# A helical minibinder on the loop surface of a polyketide cyclase

The surface covered by the binder was a largely nonpolar stretch of a Bacteroidota polyketide cyclase, formed by several loops, a short piece of strand and part of a helix. Exposed backbone and a few charged side chains lay among its prolines, valines and phenylalanines. The binder was a 79-residue miniprotein with two helices. All structures and binding outcomes described here were computed, and none was measured.

The target sequence, possibly one domain of the protein, was: MALYQSKTITVNKPFEEVYGKVSDLKNIEQFRDRIPKEYTVNFECDTDYVQFRVAPVGDLLLRIVERGADKIRLNIEKLPFKAEMSMNIGNVSPSETNIQLVLDADIPFFVKHIVGNKLEEGIDKIADILTLSLNSL

The starting binder was: MTIEEVKKIIKKTEKYLKKNEKAIKILDKAIKKAKAAGGGSSIKELIKRLEDARTMHQNGKGLAEFALAKYRKLLKKMQ

Computed backbone of the complex, before any changes:
């Protein structure tokens, strides 16, 4: 298993508002236009899941499997290896919340040597999109 | 990485690719058979599970093809 962490993002909103937004994946629909078109082929989302396309792999599905007090755990389905994503949500102040994304994956041997920093870069890009989306609401 | 390590990875990745291709063929036949059976909610649920498994193997195939392209290019550069 390998662990990849995003940068910590800051959202200038209260904890409860941020948690409510990220714990209901249906909310991604209102930001669909901000998602690059290559990822929105066969795009579908609902409260518990989002489906999207990620080259070079293909169609993947993220499903919330646990809504904790300050952590939302998601399983990555349709991936040919085990992978979980977590959103760690920190209550910094009444008007400030931070989020860090964590990917915990059983990366196949033949993938490790060609991916390099691309998983870390990808997680940081997701964090950037979250920052823009959550702070613009 | 050495040339021999890259050759080993290529060989292992080719084996993984073929395994996914075989699984896709088996699943395509099973899906066709289940759709021809028609009917109720349990057959629809079976078709969904078979299609999800097929998607997983298609994703594995795609990942293996991507990796092979990278390793073959690397091997050519090392030689």
């Amino acid at each position: 298993m390998a662990l990849y962490q995003s940068k910590t993002i800051t959202v200038n909103k209260p904890f409860e508002e941020v948690y409510g937004k990220v714990s209901d994946l249906k909310n991604i629909e209102q930001f669909r236009d901000r998602i690059p078109k290559e990822y929105t082929v066969n795009f579908e989302c609902d409260t518990d899941y989002v489906q999207f396309r990620v080259a070079p792999v293909g169609d993947l599905l993220l499903r919330i499997v646990e809504r904790g007090a300050d952590k939302i755990r998601l399983n990555i389905e349709k991936l040919p290896f085990k992978a979980e994503m977590s959103m760690n949500i920190g209550n910094v102040s009444p008007s400030e919340t931070n989020i860090q994304l964590v990917l915990d994956a059983d990366i196949p041997f033949f993938v490790k040597h060609i991916v390099g920093n691309k998983l870390e870069e990808g997680i940081d890009k997701i964090a950037d999109i979250l920052t823009l989306s959550l702070n613009s609401l | 990485m050495t040339i021999e390590e890259v050759k080993k990875i290529i060989k292992k990745t080719e084996k993984y690719l073929k395994k996914n291709e075989k699984a896709i063929k088996i699943l395509d036949k099973a899906i066709k058979k289940a759709k021809a059976a028609g009917g109720g909610s349990s057959i629809k649920e079976l078709i969904k599970r078979l299609e999800d498994a097929r998607t997983m193997h298609q994703n594995g195939k795609g990942l293996a093809e991507f990796a092979l392209a990278k390793y073959r290019k690397l091997l050519k550069k090392m030689q």

Initially, the binder's first helix lay against target Phe109 and Phe110. Its second helix ran from target Lys78, past the strand at Val57 to Asp59, to Phe110 and Ile114. Each variant was compared with the parent sequence, meaning the best design up to that point.

## The proline and phenylalanine loops

Binding with glutamine in place of Met56, on the second helix, was predicted to be about the same. Methionine had packed against target Lys78. Glutamine preserved this contact, reached target Leu79 and hydrogen-bonded to its backbone. The new bond may only have repaid the cost of removing an amide from water. The parent sequence was retained.

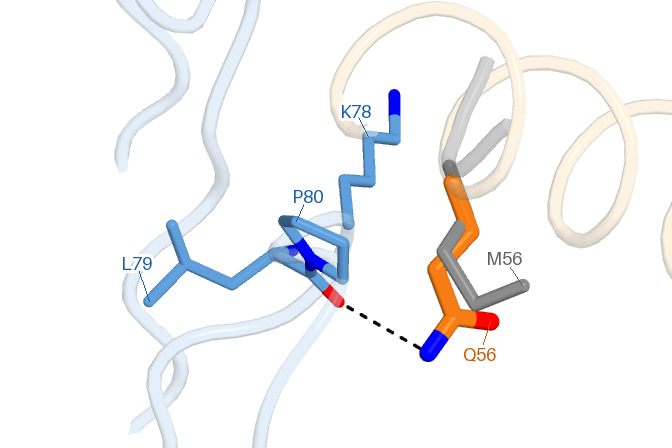
Glutamine in place of binder Met56 near target Lys78, Leu79 and Pro80, with the old side chain in gray, the new one in orange and target residues in blue. These views use one predicted model apiece and draw its polar contacts as dashes; a bond that most other predictions lack is treated as absent in the text.

For phenylalanine in place of Lys12, isoleucine in place of Leu63 and histidine in place of Lys70, the computed verdict was favorable. Lys12, on the first helix, had made no steady contact, whereas phenylalanine met target Phe109 and Phe110. Ile63 kept leucine's contacts with target Phe110 and Val111 and added Val57, Pro80 and Phe81. His70 rested on target Ile114, which lysine had only grazed, although binder Met1 and Tyr71 gave up some packing. Fuller coverage of nonpolar surface probably explained the gain, but no single change could be credited. This variant became the parent sequence.

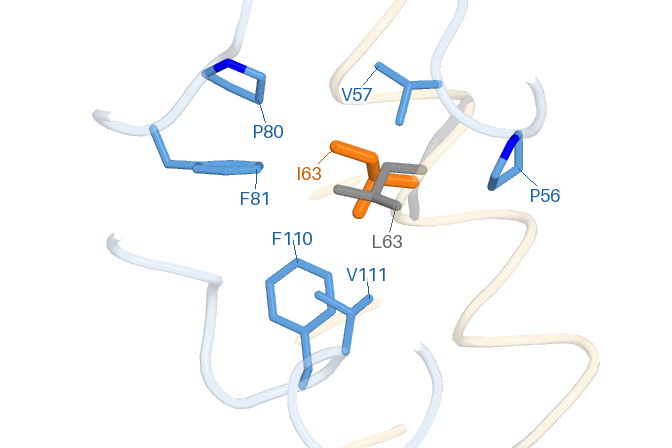
Isoleucine in place of binder Leu63, with target Pro56, Val57, Pro80, Phe81, Phe110 and Val111.

The variant with histidine in place of Asn20, on the first helix, was predicted to enhance affinity. Asparagine had no steady partner, and histidine only brushed target Pro80, while binder Met56 gained packing on target Leu79. These small differences did not clearly explain the result. The change was carried forward.

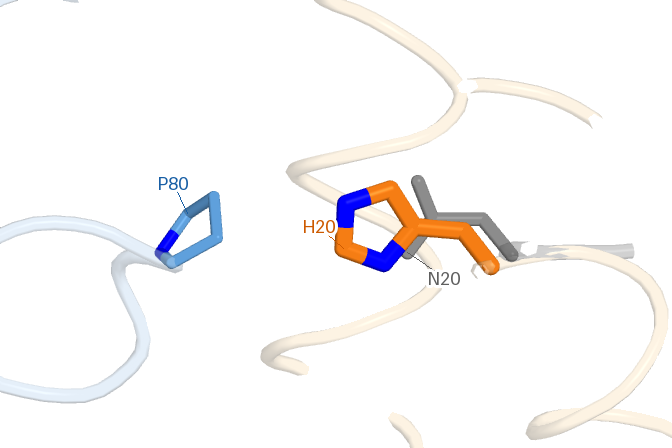
Histidine in place of binder Asn20, with target Pro80.

## The strand and the neighboring helix

Tryptophan in place of Phe12, valine in place of Asn59 and tryptophan in place of Phe66 together appeared detrimental to predicted binding. Binder Asn59 had hydrogen-bonded to the backbone of target Asp59 and Lys78. Valine, whose side chain cannot form such bonds, simply packed on target Val57 and Pro80. Neither tryptophan found a new partner, and Trp66 lost touch with target Val115. The missing bonds were a plausible cause, though not an isolated one, and the variant was set aside.

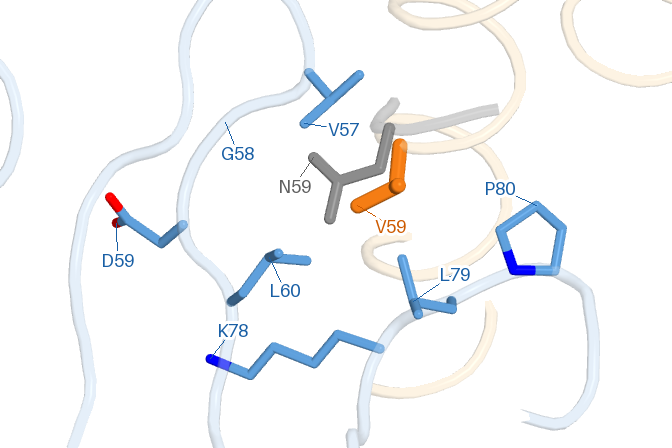
Valine in place of binder Asn59, with target Val57 to Leu60 and Lys78 to Pro80.

Modelled binding with arginine in place of Phe66 alone was far weaker. The ring had lain against target Pro56, Ile114 and Val115. Arginine still reached the first two and hydrogen-bonded to the Pro56 backbone, but binder Ala67 lost its packing on target Phe110, and Tyr71 lost its bond to that residue's backbone. A flexible, charged side chain was probably a poor substitute for a ring on this nonpolar patch. Phe66 was kept.

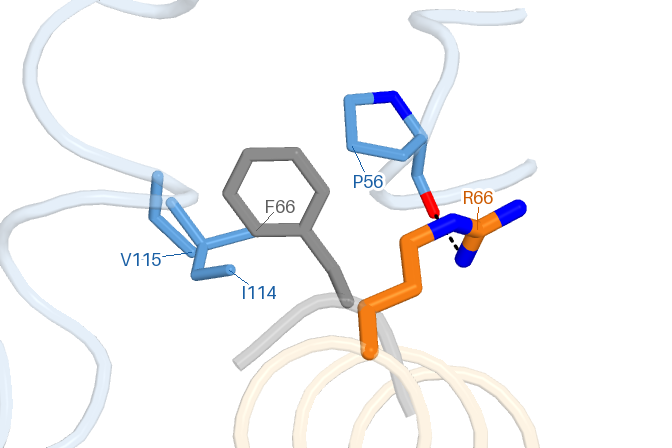
Arginine in place of binder Phe66, with target Pro56, Ile114 and Val115.

With leucine in place of Met56, lysine in place of Ala67 and aspartate in place of Tyr71, the prediction was strongly unfavorable. Leucine reproduced methionine's contacts with target Lys78, Leu79 and Pro80. Lys67, however, met target Val111 and Ile114 instead of Phe110, and Asp71 retained neither tyrosine's packing on Phe110 nor its backbone hydrogen bond. The loss therefore seemed likelier to arise around Phe110 than at binder position 56. None of these changes was adopted.

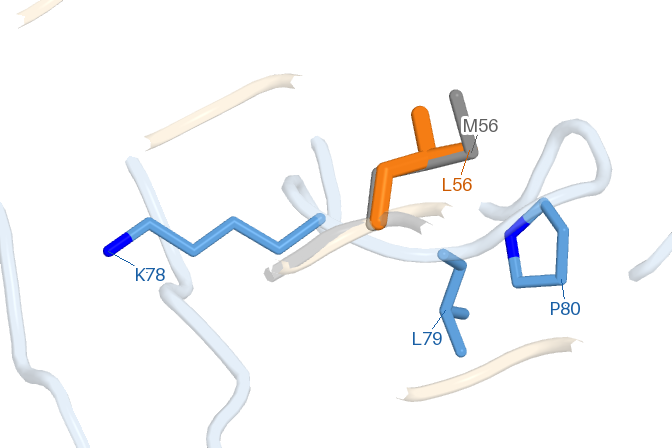
Leucine in place of binder Met56, with target Lys78, Leu79 and Pro80.

The variant carrying tyrosine in place of Asn59 was computed to lower affinity. The ring spread across target Val57 to Leu60 and Lys78, and the hydrogen bond to the target Asp59 backbone survived. The bond to the Lys78 backbone did not, and binder Met56 and Phe66 each lost some packing. Broader contact apparently could not replace asparagine's bridge between strand and loop, so the parent sequence stood.

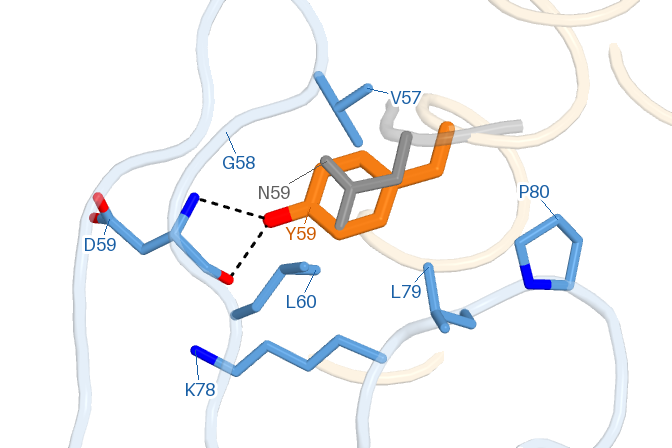
Tyrosine in place of binder Asn59, with target Val57 to Leu60 and Lys78 to Pro80.

Alanine in place of Tyr16, tyrosine in place of Ile63 and arginine in place of Phe66 appeared highly detrimental in the prediction. The variant could not be placed reliably on the target, so its contacts were unknown. In the parent sequence, Tyr16 had covered target Phe110, Ile63 had met Val57, Pro80 and Val111, and Phe66 had rested on Pro56, Ile114 and Val115. Arg66 had already been costly alone, leaving the effects of the other changes unresolved. The variant was discarded.

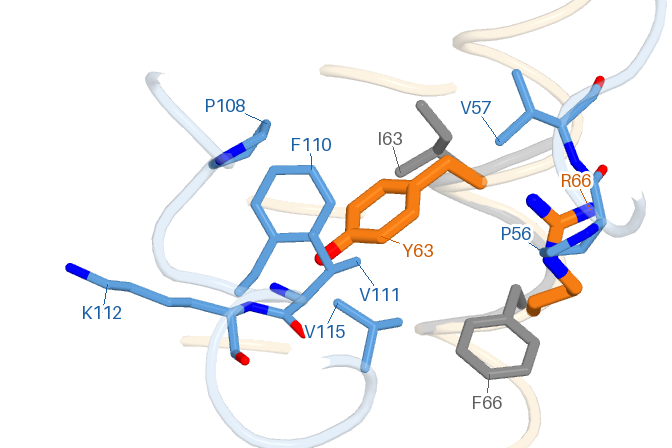
Tyrosine in place of binder Ile63 and arginine in place of Phe66, overlaid on the earlier design's pose, near target Pro56, Val57, Pro108, Phe110, Val111, Lys112 and Val115.

Binding with asparagine in place of Gly62, midway along the second helix, was expected to be stronger. Glycine had scarcely reached target Pro56, whereas asparagine packed on Val57 and hydrogen-bonded to its backbone. Binder Tyr71 also regained target Ile114, while Phe66 lost Val115. The amide probably helped by satisfying exposed backbone, and replacing glycine may also have steadied the helix. This variant became the parent sequence.

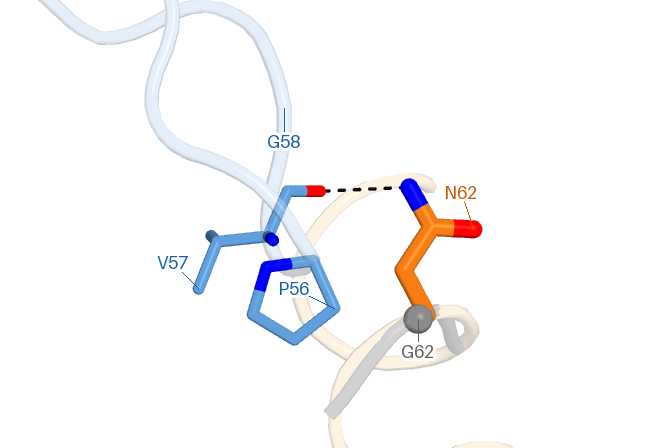
Asparagine in place of binder Gly62, with target Pro56, Val57 and Gly58.

## The lysine-bearing edge and the periphery

For tryptophan in place of Asp52, glutamine in place of Thr55 and threonine in place of Asn59, the modelled verdict was unfavorable. Trp52 exchanged a salt bridge with target Lys78 for packing on Glu77 and Lys78, while Gln55 touched Lys78 as threonine had. Thr59 kept the hydrogen bond to the Lys78 backbone but not that to target Asp59. Either polar loss could have been responsible, and the changes were dropped.

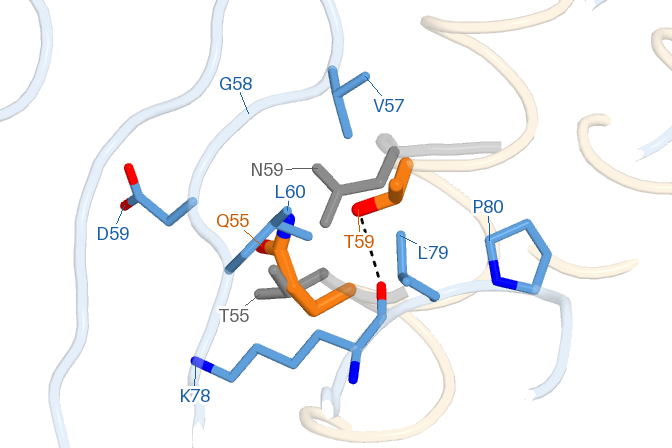
Threonine in place of binder Asn59 and glutamine in place of Thr55, with target Val57 to Leu60 and Lys78 to Pro80.

The variant with leucine in place of Ala37 was predicted to roughly preserve affinity. Neither residue, at this site on the first helix, made steady contact with the target, so the larger side chain presumably had nothing to act on. Alanine was retained.

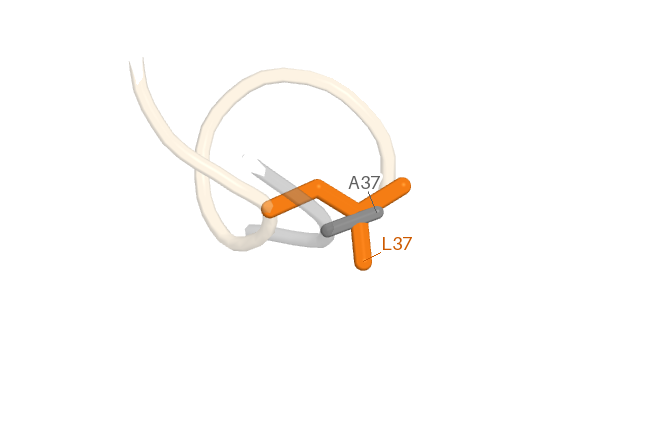
Leucine in place of binder Ala37, with no target residue near enough to be drawn.

## The nonpolar center and its borders

Tyrosine in place of Phe66 appeared inconsequential for computed binding. Both rings packed on target Pro56 and Ile114, and the hydroxyl found no hydrogen-bonding partner on the target. Set beside the arginine result, this suggested that the ring supplied what the site needed. The parent sequence was unchanged.

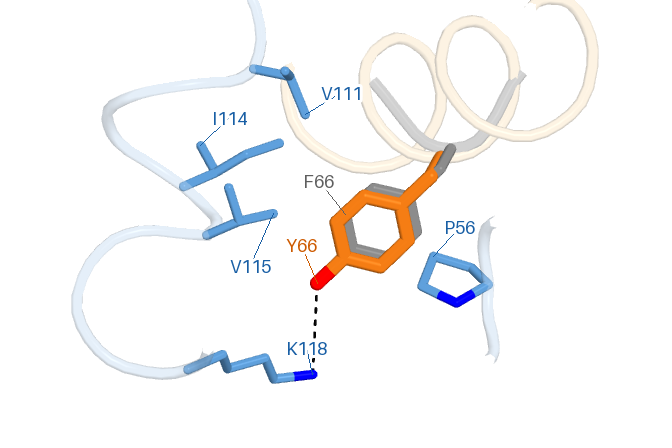
Tyrosine in place of binder Phe66, with target Pro56, Val111, Ile114, Val115 and Lys118.

Predicted binding with isoleucine in place of both Phe12 and Asp52, and phenylalanine in place of Ile63, was much weaker. Ile12 no longer reached target Phe109 or Phe110, and Ile52 could not form the salt bridge with Lys78. Phe63 kept target Val57 but traded Pro80 for Phe81 and Val111. The variant thus lost contacts on both helices, in a way that prevented assigning the cost to one change, and it was not pursued.

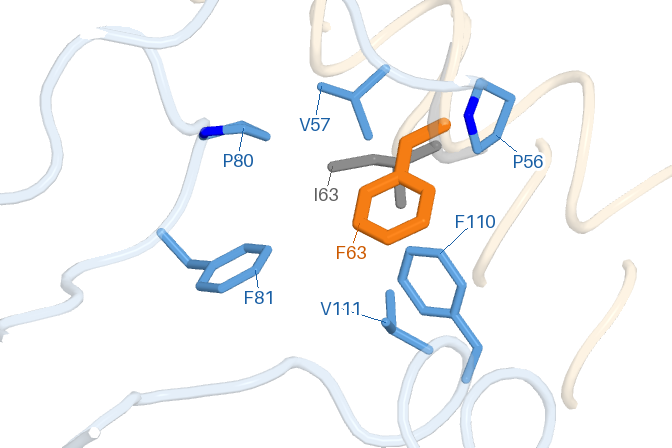
Phenylalanine in place of binder Ile63, with target Pro56, Val57, Pro80, Phe81, Phe110 and Val111.

With glutamate in place of Thr55, phenylalanine in place of Gly60 and methionine in place of Ala64, the computed verdict was markedly unfavorable. Glu55 formed a salt bridge with target Lys78, but binder Asp52 lost its own, and the new carboxylate lay close to the like charge of target Asp59. Where the small residues had hardly touched, Phe60 packed on target Pro80 and Pro108, and Met64 on Phe110. Binder Asn59 and Ala67 meanwhile lost packing. Repulsion, crowding or both may have outweighed the added contacts, and the parent sequence was kept.

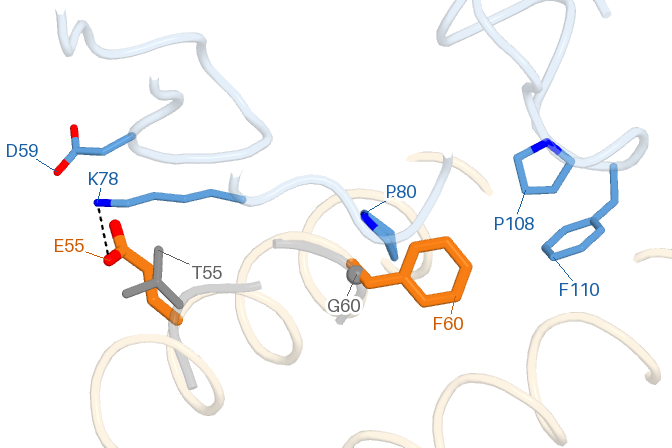
Glutamate in place of binder Thr55 and phenylalanine in place of Gly60, with target Asp59, Lys78, Pro80, Pro108 and Phe110.

The variant with isoleucine in place of Asn59 was modelled as lowering affinity. Isoleucine packed on target Val57, Lys78 and Pro80 but made no hydrogen bond to the Asp59 or Lys78 backbone. As a lone change, it supported the inference that these bonds were worth more than nonpolar packing here. Asparagine remained.

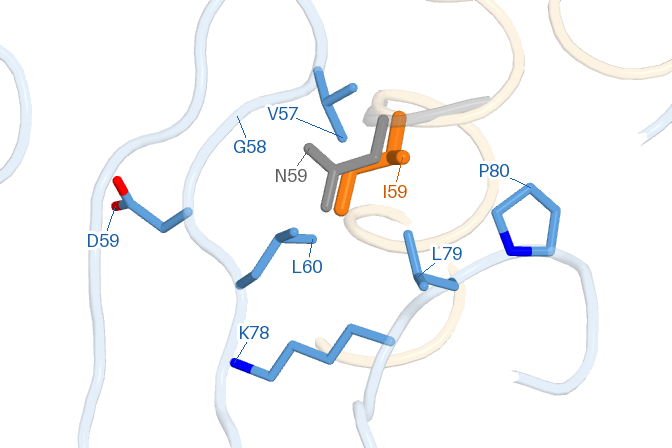
Isoleucine in place of binder Asn59, with target Val57 to Leu60 and Lys78 to Pro80.

Leucine in place of Ala67 appeared detrimental to predicted binding. Alanine had sat against target Phe110, whereas leucine met Val111 and Ile114, as lysine had earlier. Binder Tyr71, one helical turn away, lost both its packing on Phe110 and its backbone hydrogen bond. A larger side chain probably disrupted the close approach to this loop, and the change was not kept.

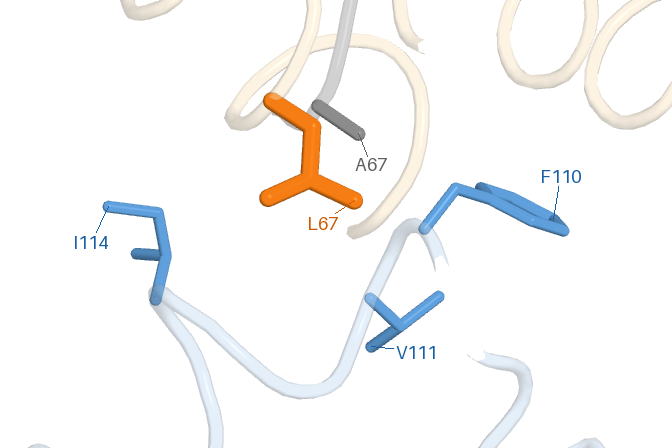
Leucine in place of binder Ala67, with target Phe110, Val111 and Ile114.

## The interface as a whole

The best design overall carried Phe12, His20, Asn62, Ile63 and His70. It was predicted to bind far better than the starting binder, with a confidently modelled interface.

Its sequence was: MTIEEVKKIIKFTEKYLKKHEKAIKILDKAIKKAKAAGGGSSIKELIKRLEDARTMHQNGKNIAEFALAHYRKLLKKMQ

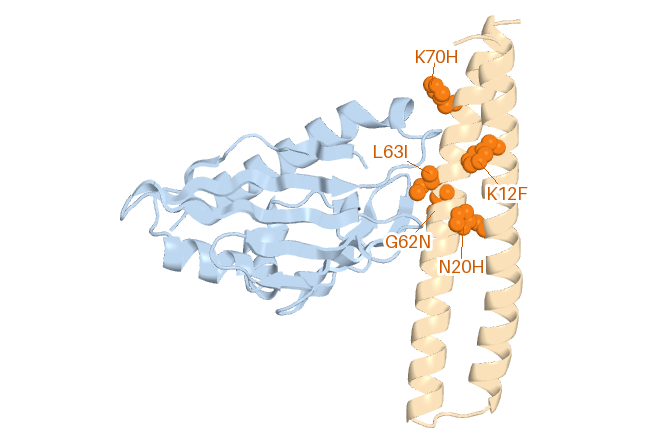
The final complex, with the target in pale blue, the binder in pale orange and side chains that differ from the start as orange spheres.

The predictions favored a binder that surrounded target Phe110, using Ile9, Phe12, Thr13 and Tyr16 from one helix and a small Ala67 and hydrogen-bonding Tyr71 from the other. Nearby, they favored a phenylalanine or tyrosine ring at binder position 66, against target Pro56 and Ile114. The nonpolar Ile63 and the rings of Phe12 and His70 were supported as a group, and His20 was favored for reasons that remained unclear.

Along the strand, the predictions favored compact amides: binder Asn59 bridging the backbone of target Asp59 and Lys78, and Asn62 bonding to that of Val57. Binder Asp52 paired with target Lys78, although its contribution was never isolated, and position 56 accepted methionine or glutamine. The clearest things to avoid were arginine at binder position 66, bulk at 67 and replacement of Asn59. Combined changes also cautioned against removing Tyr71, placing an acid near target Asp59 or enlarging binder positions 60 and 64. Added contact was generally not rewarded when it came at the expense of the existing backbone hydrogen bonds.